The target is a putative redox protein (regulator of disulfide bond formation) from Alphaproteobacteria: MTTADRELDVRGLQCPLPVLRARKILLSMRAGEVLCVLADDPMAAIDLPHFCHENGHLHLGLTHLDGAQLHRIRRGPDRT

The starting antibody Fv, with heavy (H:) and light (L:) chains each numbered sequentially: VH: QITLKESGPTLVKPTQTLTLTCTVSGFSETIKLDHWIRQPPGKALEWLGVIWNNGKTVYNAAFMSRLTITKDNSKNQVVLTMNNMDPVDTATYYCARLRLAVGTLAYWGQGTLVTVSS VL: DIQMTQSPSSLSASVGDRVTITCKASQDISYYLAWYQQKPGKAPKLLIYDADTRFTGVPDRFSGSGYGTDFTFTISSLQPEDIATYFCQQHDNLPFTFGQGTKLEIK

A model of the two together, with the target as the first chain:
């Protein structure tokens, strides 16, 4: 089974909530699955890529949608 | 099976209002971004605007004075309204869905040619 | 708005040839560049997104590369069914903007 999309809408939430919500959902996902996060806090554009780097997830990309950010994150491998 | 289909008039007189409907089916995503794009004959595609599942819209500044995008979630329909049509607005009009995991317009309707003439 | 400029505007090649099309953005768009195929009377079909990632079901002969402002689309071995117009699109920011297209013909 290939990766299924998961969705998280955190528009209206400010740091640190977008990252905390994304972290919670990513922990429930299998490695290789993709989470799509919609955010509008300017700090999320910095924090989500940084969080991915620190936690072994791959930040695939970010599309800007007039003040909103569509982040695409691939869940990394489970850490032993 | 993912389907987008445009419907509406194919001939419009100058100064009239164009109304096109896009019917969307087969998607399971809860965050939905539906776009309208047009292509004048022999010319590049022009992005017109997007509507979110909550009704928020963003329009191309070049068209925003006469462009309205609305949606009816109960019918899975997205409606384009463009006022004061002119012969230069003759184009094929497409609706398209942004796929979240791709970050761009992965699914397009077949398009409908709208001719604006007397 | 981000301007997208393609070259060449038209191209004639033989079956089996390697075909290369370029696209230039008026500002840095990182890797957020897509390539589409459009046959006459049909809607565009997405081939490549994020500069180099093939969309589902797209044959391996189609590829892309680039970063920043300069992008390249390649068909490694041209097939008869590849006759179409190809165009780039940036997906970094709204409004989405498109190249003017490259019409590809078979000799």
């Amino acid at each position: 089974m290939t990766t299924a999309d998961r969705e998280l809408d955190v528009r209206g939430l400010q740091c640190p909530l977008p990252v905390l919500r994304a972290r919670k959902i990513l922990l429930s996902m299998r490695a290789g699955e993709v989470l799509c996060v919609l955010a509008d806090d300017p700090m999320a554009a910095i924090d989500l890529p940084h969080f991915c780097h620190e936690n072994g997830h791959l930040h695939l990309g970010l599309t800007h949608l007039d003040g909103a950010q569509l982040h695409r994150i691939r869940r990394g491998p489970d850490r032993t | 099976q993912i389907t987008l289909k445009e419907s509406g008039p194919t001939l419009v007189k100058p100064t009239q209002t164009l109304t096109l409907t896009c019917t969307v089916s087969g998607f399971s995503e809860t965050i939905k971004l539906d776009h309208w794009i047009r292509q004048p004959p022999g010319k590049a595609l022009e992005w017109l605007g997007v509507i979110w599942n909550n009704g928020k819209t963003v329009y191309n500044a070049a068209f925003m004075s006469r462009l309205t995008i609305t949606k009816d979630n109960s019918k899975n329909q997205v409606v384009l309204t463009m006022n004061n049509m002119d012969p230069v607005d003759t184009a094929t009009y497409y609706c398209a869905r942004l796929r979240l995991a791709v970050g761009t317009l992965a699914y397009w309707g077949q398009g409908t040619l709208v001719t604006v003439s007397s | 708005d981000i301007q997208m400029t393609q070259s060449p505007s038209s191209l004639s090649a033989s079956v089996g040839d390697r075909v290369t099309i370029t696209c230039k953005a008026s500002q840095d768009i990182s890797y957020y560049l897509a390539w589409y195929q459009q046959k006459p009377g049909k809607a565009p079909k997405l081939l490549i997104y994020d500069a180099d990632t093939r969309f589902t079901g797209v044959p391996d002969r189609f590829s892309g590369s680039g970063y920043g402002t300069d992008f390249t689309f390649t068909i490694s071995s041209l097939q008869p069914e590849d006759i179409a117009t190809y165009f780039c699109q940036q997906h970094d920011n709204l409004p989405f903007t498109f190249g003017q297209g490259t019409k590809l013909e078979i000799k």

All structures and binding changes here are computational predictions, not experimental observations.

H:V58->R, when placed in the starting design, shifts predicted binding unfavorably. The valine, in CDR-H2, rests against target D66. Arginine might look like a natural partner for that aspartate, but the mutant has no reliably modelled pose, so contacts cannot explain the result. The starting design remains the baseline.

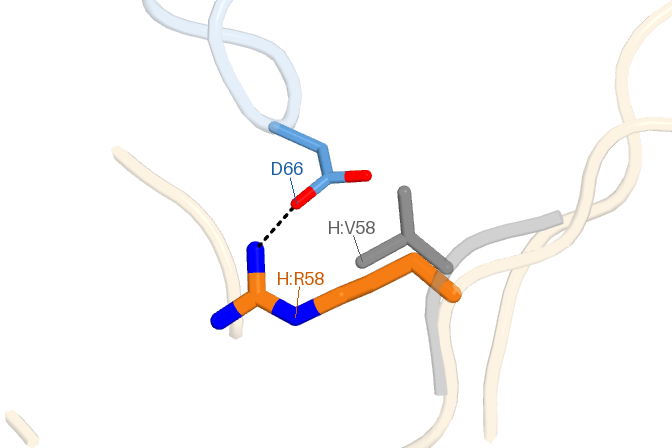
H:V58->R beside target D66, with the old side chain in gray, the new one in orange and the target residue in blue. Dashes in these pictures mark polar contacts in a single prediction; some don't hold up in repeat predictions, and the text doesn't count them.

H:R99->H versus the baseline: the predicted advantage goes to the mutant. This CDR-H3 position gives up a salt bridge with target D5 and instead lies against target T3, hydrogen bonding to its backbone. H:I2, H:G26 and H:S28 also pick up target M1, while H:W52 loses target A68. Removing the long, charged arginine may let the target's N-terminus settle against the heavy chain. The change is carried forward.

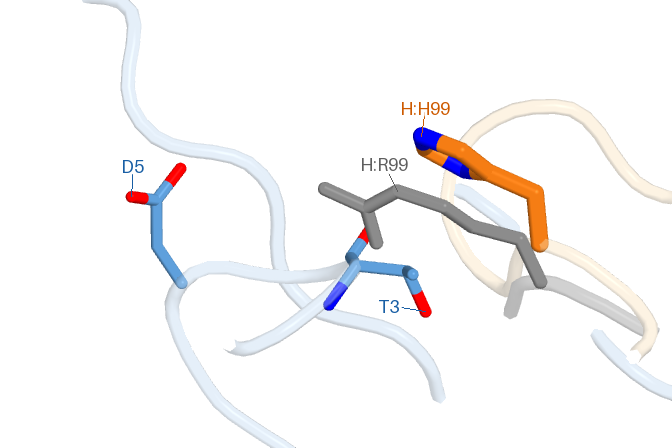
H:R99->H with target T3 and D5.

For this binder, L:Y31->K is predicted to help binding. Tyrosine and lysine at this CDR-L1 position both hydrogen bond to the backbone of target L60, in a strand. A flexible amine might serve that bond more comfortably than a phenol, but the contacts themselves show no reason for the gain. The lysine joins the baseline.

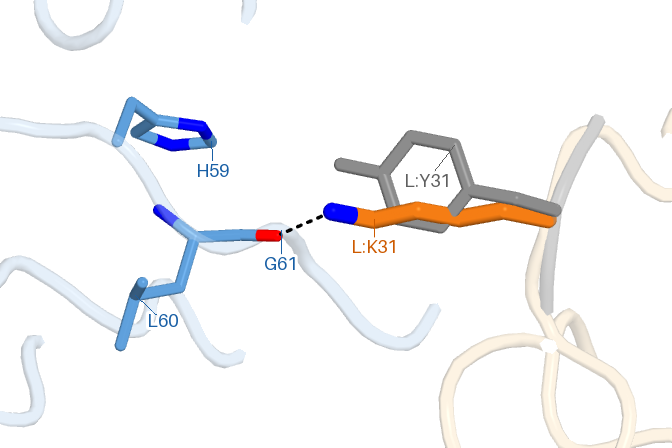
L:Y31->K with target H59, L60 and G61.

Putting L:N93->R into the baseline moves modelled binding in a favorable direction. The CDR-L3 arginine sits against target H64, as the asparagine does, and neighboring L:D92 loses one of its hydrogen bonds to that histidine. Nothing in those contacts accounts for the improvement. The arginine is kept.

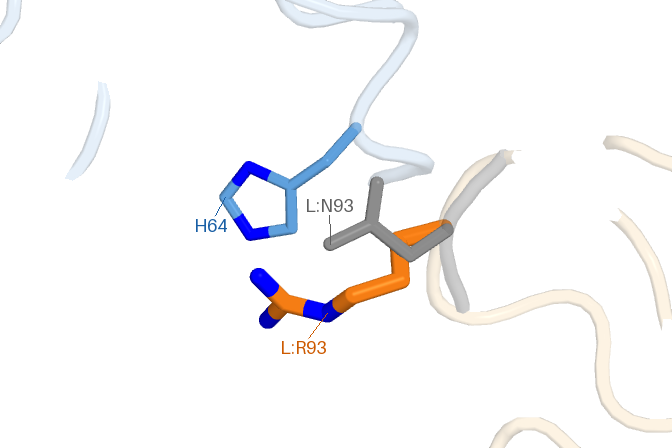
L:N93->R with target H64.

H:E29->H against the baseline: the baseline has the predicted advantage. The CDR-H1 glutamate hydrogen bonds to both the backbone and side chain of target T3, though it lies near the like charge of target E7. Histidine removes that repulsion, bonds to E7 and contacts target A4, but lets go of T3. H:H99 and H:L100 lose their bonds to T3 too. The hydrogen bonds around that threonine seem to be worth more than the charge relief.

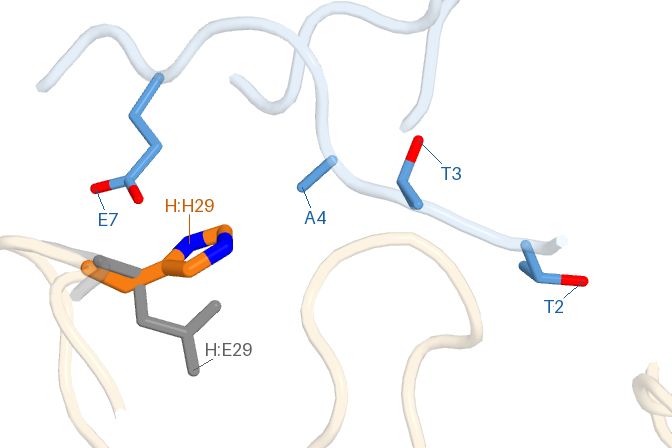
H:E29->H with target T2, T3, A4 and E7.

L:D50->L is predicted to hinder binding severely. The CDR-L2 aspartate forms a salt bridge with target R72, whereas leucine only grazes target L60. The backbone of H:V102 also loses its hydrogen bond to R72. A hydrocarbon side chain cannot balance the arginine's charge, and the salt bridge probably also holds R72 where CDR-H3 can reach it. The aspartate stays.

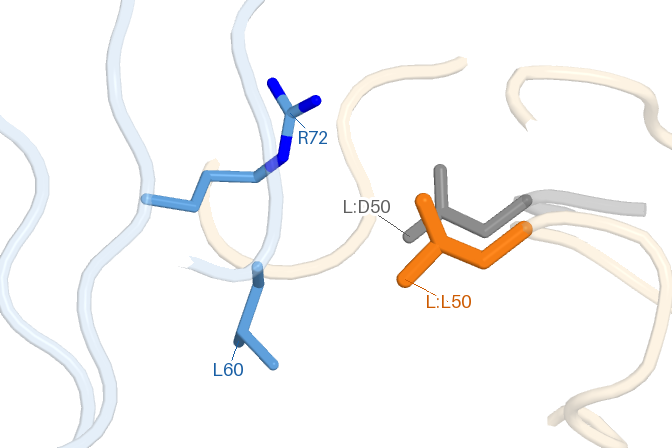
L:D50->L with target L60 and R72.

H:G103->Y, when placed in the baseline, shifts computed binding sharply for the worse. This CDR-H3 glycine hydrogen bonds through its backbone to target T63. The tyrosine mutant yields no trustworthy pose, so its contacts are unknown. One plausible reading is that a backbone this close to the target leaves little room for a ring.

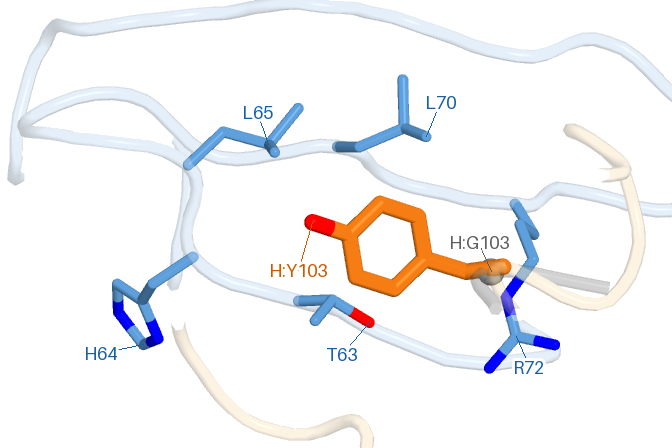
H:G103->Y with target T63, H64, L65, L70 and R72.

Between L:H91->G and the baseline, the prediction favors the baseline. The CDR-L3 histidine makes a backbone hydrogen bond to target T63, while glycine hardly reaches that residue. A new bond from the H:A101 backbone to target R72 does not make up the difference. Glycine has the same backbone groups, so the histidine side chain presumably helps hold the loop in a shape that presents them.

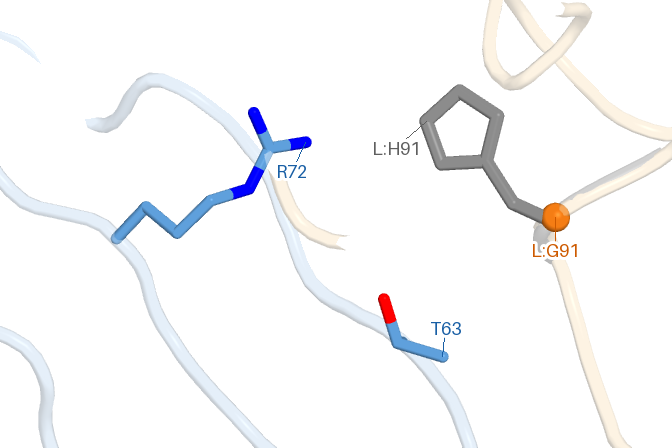
L:H91->G with target T63 and R72.

For this binder, H:L100->W is expected to hurt binding badly. The CDR-H3 leucine nestles among target A4, E7, C36 and L70, with its backbone bonded to target T3. Tryptophan retains only C36 and L70, and H:E29 and H:A101 each lose a hydrogen bond to T3. The indole is probably too bulky for the site and displaces the target's N-terminal segment.

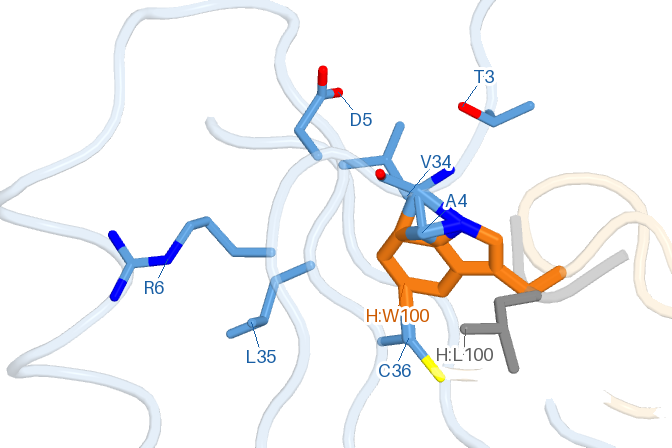
H:L100->W with target T3, A4, D5, R6, V34, L35 and C36.

Introducing L:K31->V gives a large unfavorable shift in predicted binding. Lysine reaches the backbone of target L60, but valine makes no lasting contact with the target. Both tyrosine and lysine can donate a hydrogen bond from the end of a long side chain, which suggests that this position needs reach and a polar tip. Valine has neither, and the lysine stays.

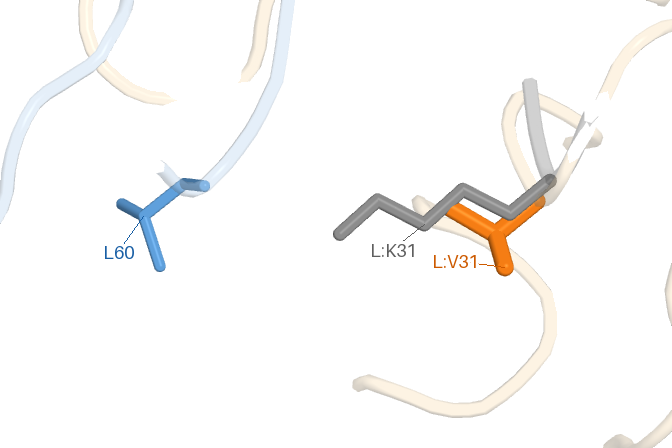
L:K31->V with target L60.

H:S28->P plus H:L100->I versus the baseline: the computed advantage goes to the baseline. The CDR-H1 serine bonds to the backbone of target M1 through both its own backbone and its hydroxyl. Proline, with no amide hydrogen or hydroxyl, has no stable target contact. Isoleucine keeps the leucine's packing against target A4, E7, C36 and L70 but loses the backbone bond to target T3, as do H:H99 and H:A101. A looser hold on the N-terminus is a likely cause, though the cost cannot be assigned to either change alone.

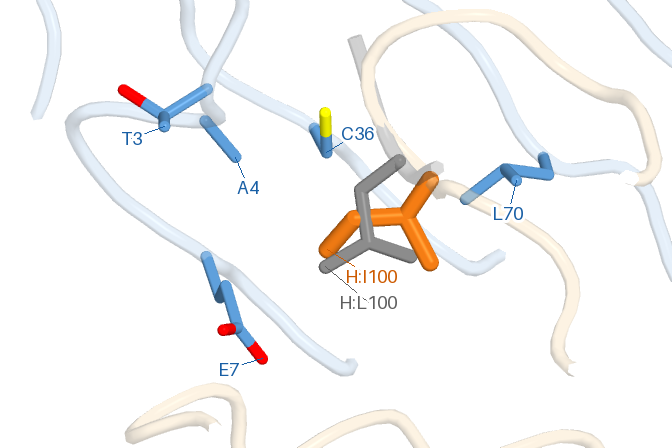
H:L100->I with target T3, A4, E7, C36 and L70.

H:G103->L strongly hinders binding in the prediction. Leucine touches target L62, T63, L70 and R72, but the glycine's backbone bond to T63 is gone. H:L100 also loses L70, and H:H99 and H:A101 lose hydrogen bonds to target T3. The new side chain appears to make its contacts at the expense of the rest of CDR-H3, so touching more of the target need not mean fitting it better.

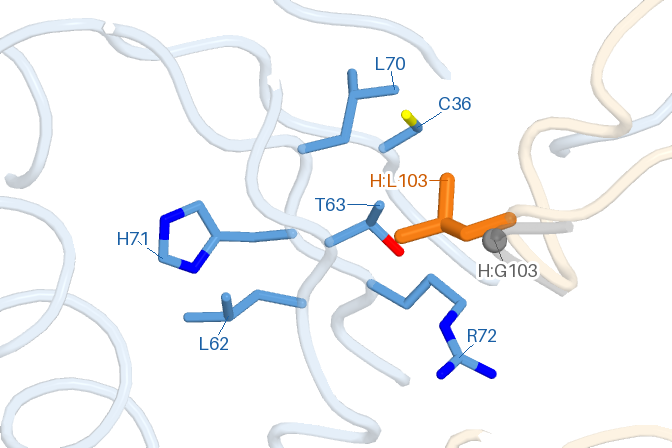
H:G103->L with target C36, L62, T63, L70, H71 and R72.

H:H99->T, when placed in the baseline, leaves predicted binding about where it is. Histidine lies against target T3 and bonds to its backbone, while threonine merely brushes target T2. Other hydrogen bonds to T3 disappear, perhaps offset by new packing of H:A101, H:W52 and L:Y32 on target T3, A68 and L62, respectively. The tie suggests that the earlier gain here owes more to removing arginine than to histidine itself. The baseline keeps histidine.

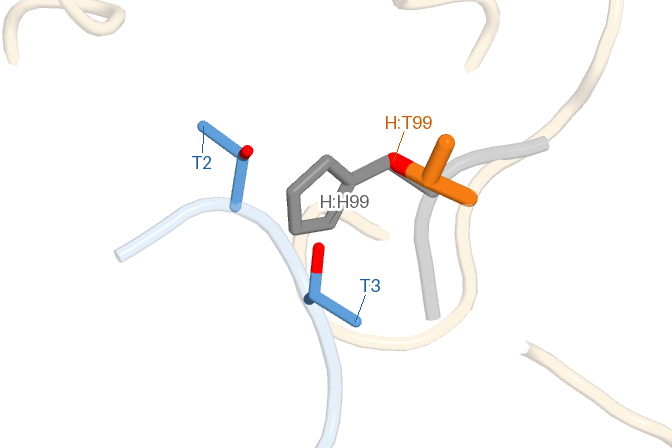
H:H99->T with target T2 and T3.

H:E29->D plus H:N54->D against the baseline: the mutant comes out ahead in predicted binding. The shorter H:D29 preserves the hydrogen bonds to target T3 and adds contact with target T2, although it is still near the negative charge of target E7. In CDR-H2, H:D54 turns a glancing contact with target R11 into a salt bridge. The H:A101 backbone also gains a bond to target R72. Either change could be responsible, and both are carried forward.

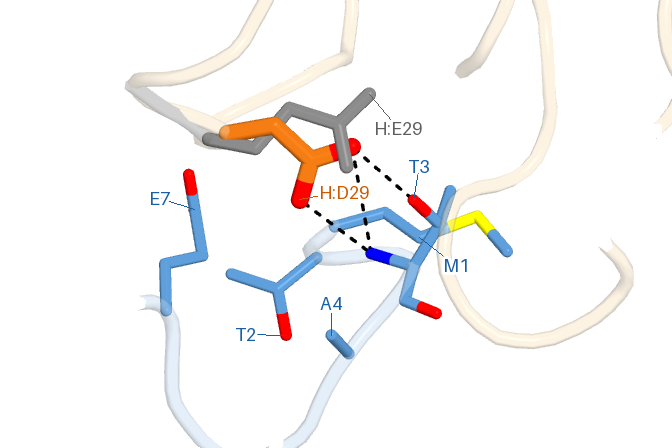
H:E29->D with target M1, T2, T3, A4 and E7.

For this binder, H:G103->R is predicted to hinder binding. Arginine lies along target G61, L62, T63 and L70 and replaces the glycine's backbone bond to T63 with one from its side chain. It also brings a positive charge near target R72, which loses its bonds to H:A101 and H:V102, and H:L100 again loses L70. With tyrosine, leucine and arginine all trailing glycine, crowding is the simplest shared explanation.

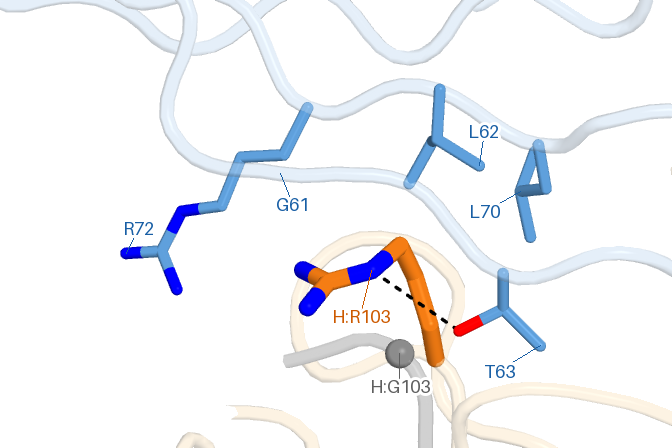
H:G103->R with target G61, L62, T63, L70 and R72.

Placing H:L100->R in the baseline makes modelled binding much worse. Arginine forms salt bridges with target D5 and E7 and still touches target C36, but gives up the leucine's contacts with target T3, A4 and L70. H:D29 also loses its bonds to T3 and its contact with target T2. The new charge pairs apparently cannot repay the loss of nonpolar packing and a well-seated N-terminus.

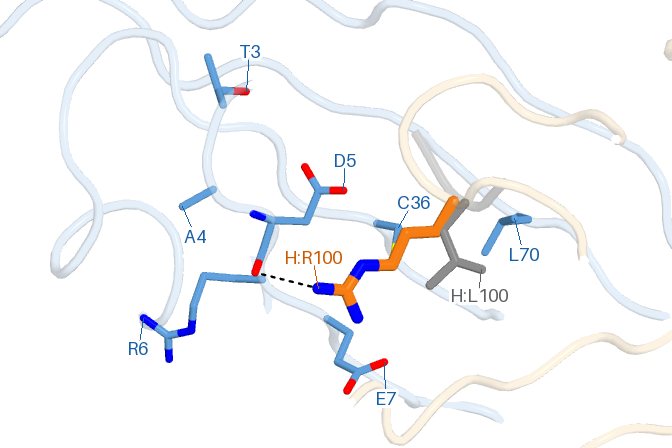
H:L100->R with target T3, A4, D5, R6, E7, C36 and L70.

H:D54->E versus the baseline: a predicted tie. Both acids form a salt bridge with target R11, a flexible side chain on a loop that can presumably accommodate the extra methylene. The aspartate is retained.

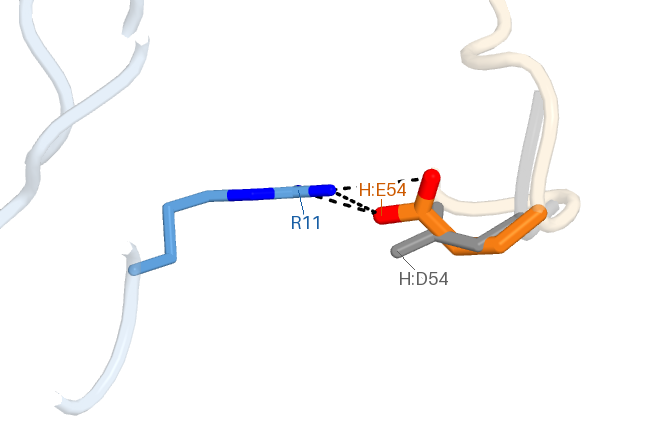
H:D54->E with target R11.

The best design overall carries H:E29->D, H:N54->D, H:R99->H, L:Y31->K and L:N93->R. It is predicted to bind far better than the starting design, and its interface is modelled with confidence.

Its sequence is: VH: QITLKESGPTLVKPTQTLTLTCTVSGFSDTIKLDHWIRQPPGKALEWLGVIWNDGKTVYNAAFMSRLTITKDNSKNQVVLTMNNMDPVDTATYYCARLHLAVGTLAYWGQGTLVTVSS VL: DIQMTQSPSSLSASVGDRVTITCKASQDISKYLAWYQQKPGKAPKLLIYDADTRFTGVPDRFSGSGYGTDFTFTISSLQPEDIATYFCQQHDRLPFTFGQGTKLEIK

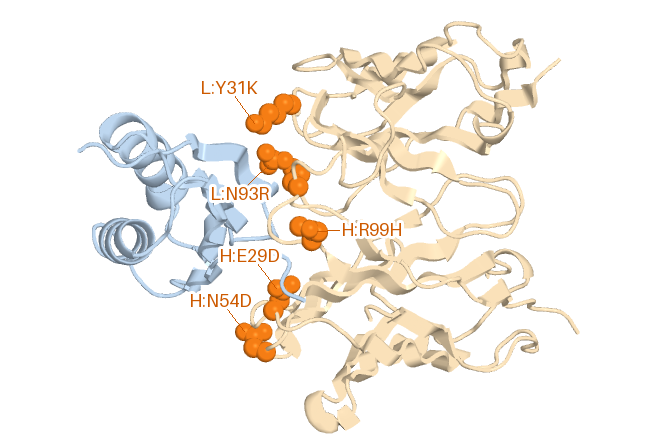
The final complex, with the target in pale blue, the binder in pale orange and the side chains that differ from the start as orange spheres.

Against this target, the predictions favor a binder that fits closely over the strands while holding the N-terminal segment. In CDR-H3, that means leucine at H:100 against target A4, E7, C36 and L70, and glycine at H:103 so that the backbone can reach target T63. On the light chain, they favor an acid at L:50 for target R72, a long hydrogen bond donor such as lysine at L:31 for the backbone of target L60, and histidine over glycine at L:91. Arginine is preferred to asparagine at L:93, for reasons the contacts leave open.

Around target M1 to T3, the preferred arrangement has serine at H:28, an acid at H:29, and histidine or threonine in place of arginine at H:99. Aspartate and glutamate at H:54 serve about equally beside target R11, although the benefit of that charge is never separated from the change at H:29.

The predictions argue against large side chains at H:103, tryptophan or arginine at H:100, and nonpolar replacements at L:31 or L:50. Be wary, too, of a new salt bridge or extra packing that costs existing hydrogen bonds to target T3, T63 or R72, since such trades usually lower predicted binding here.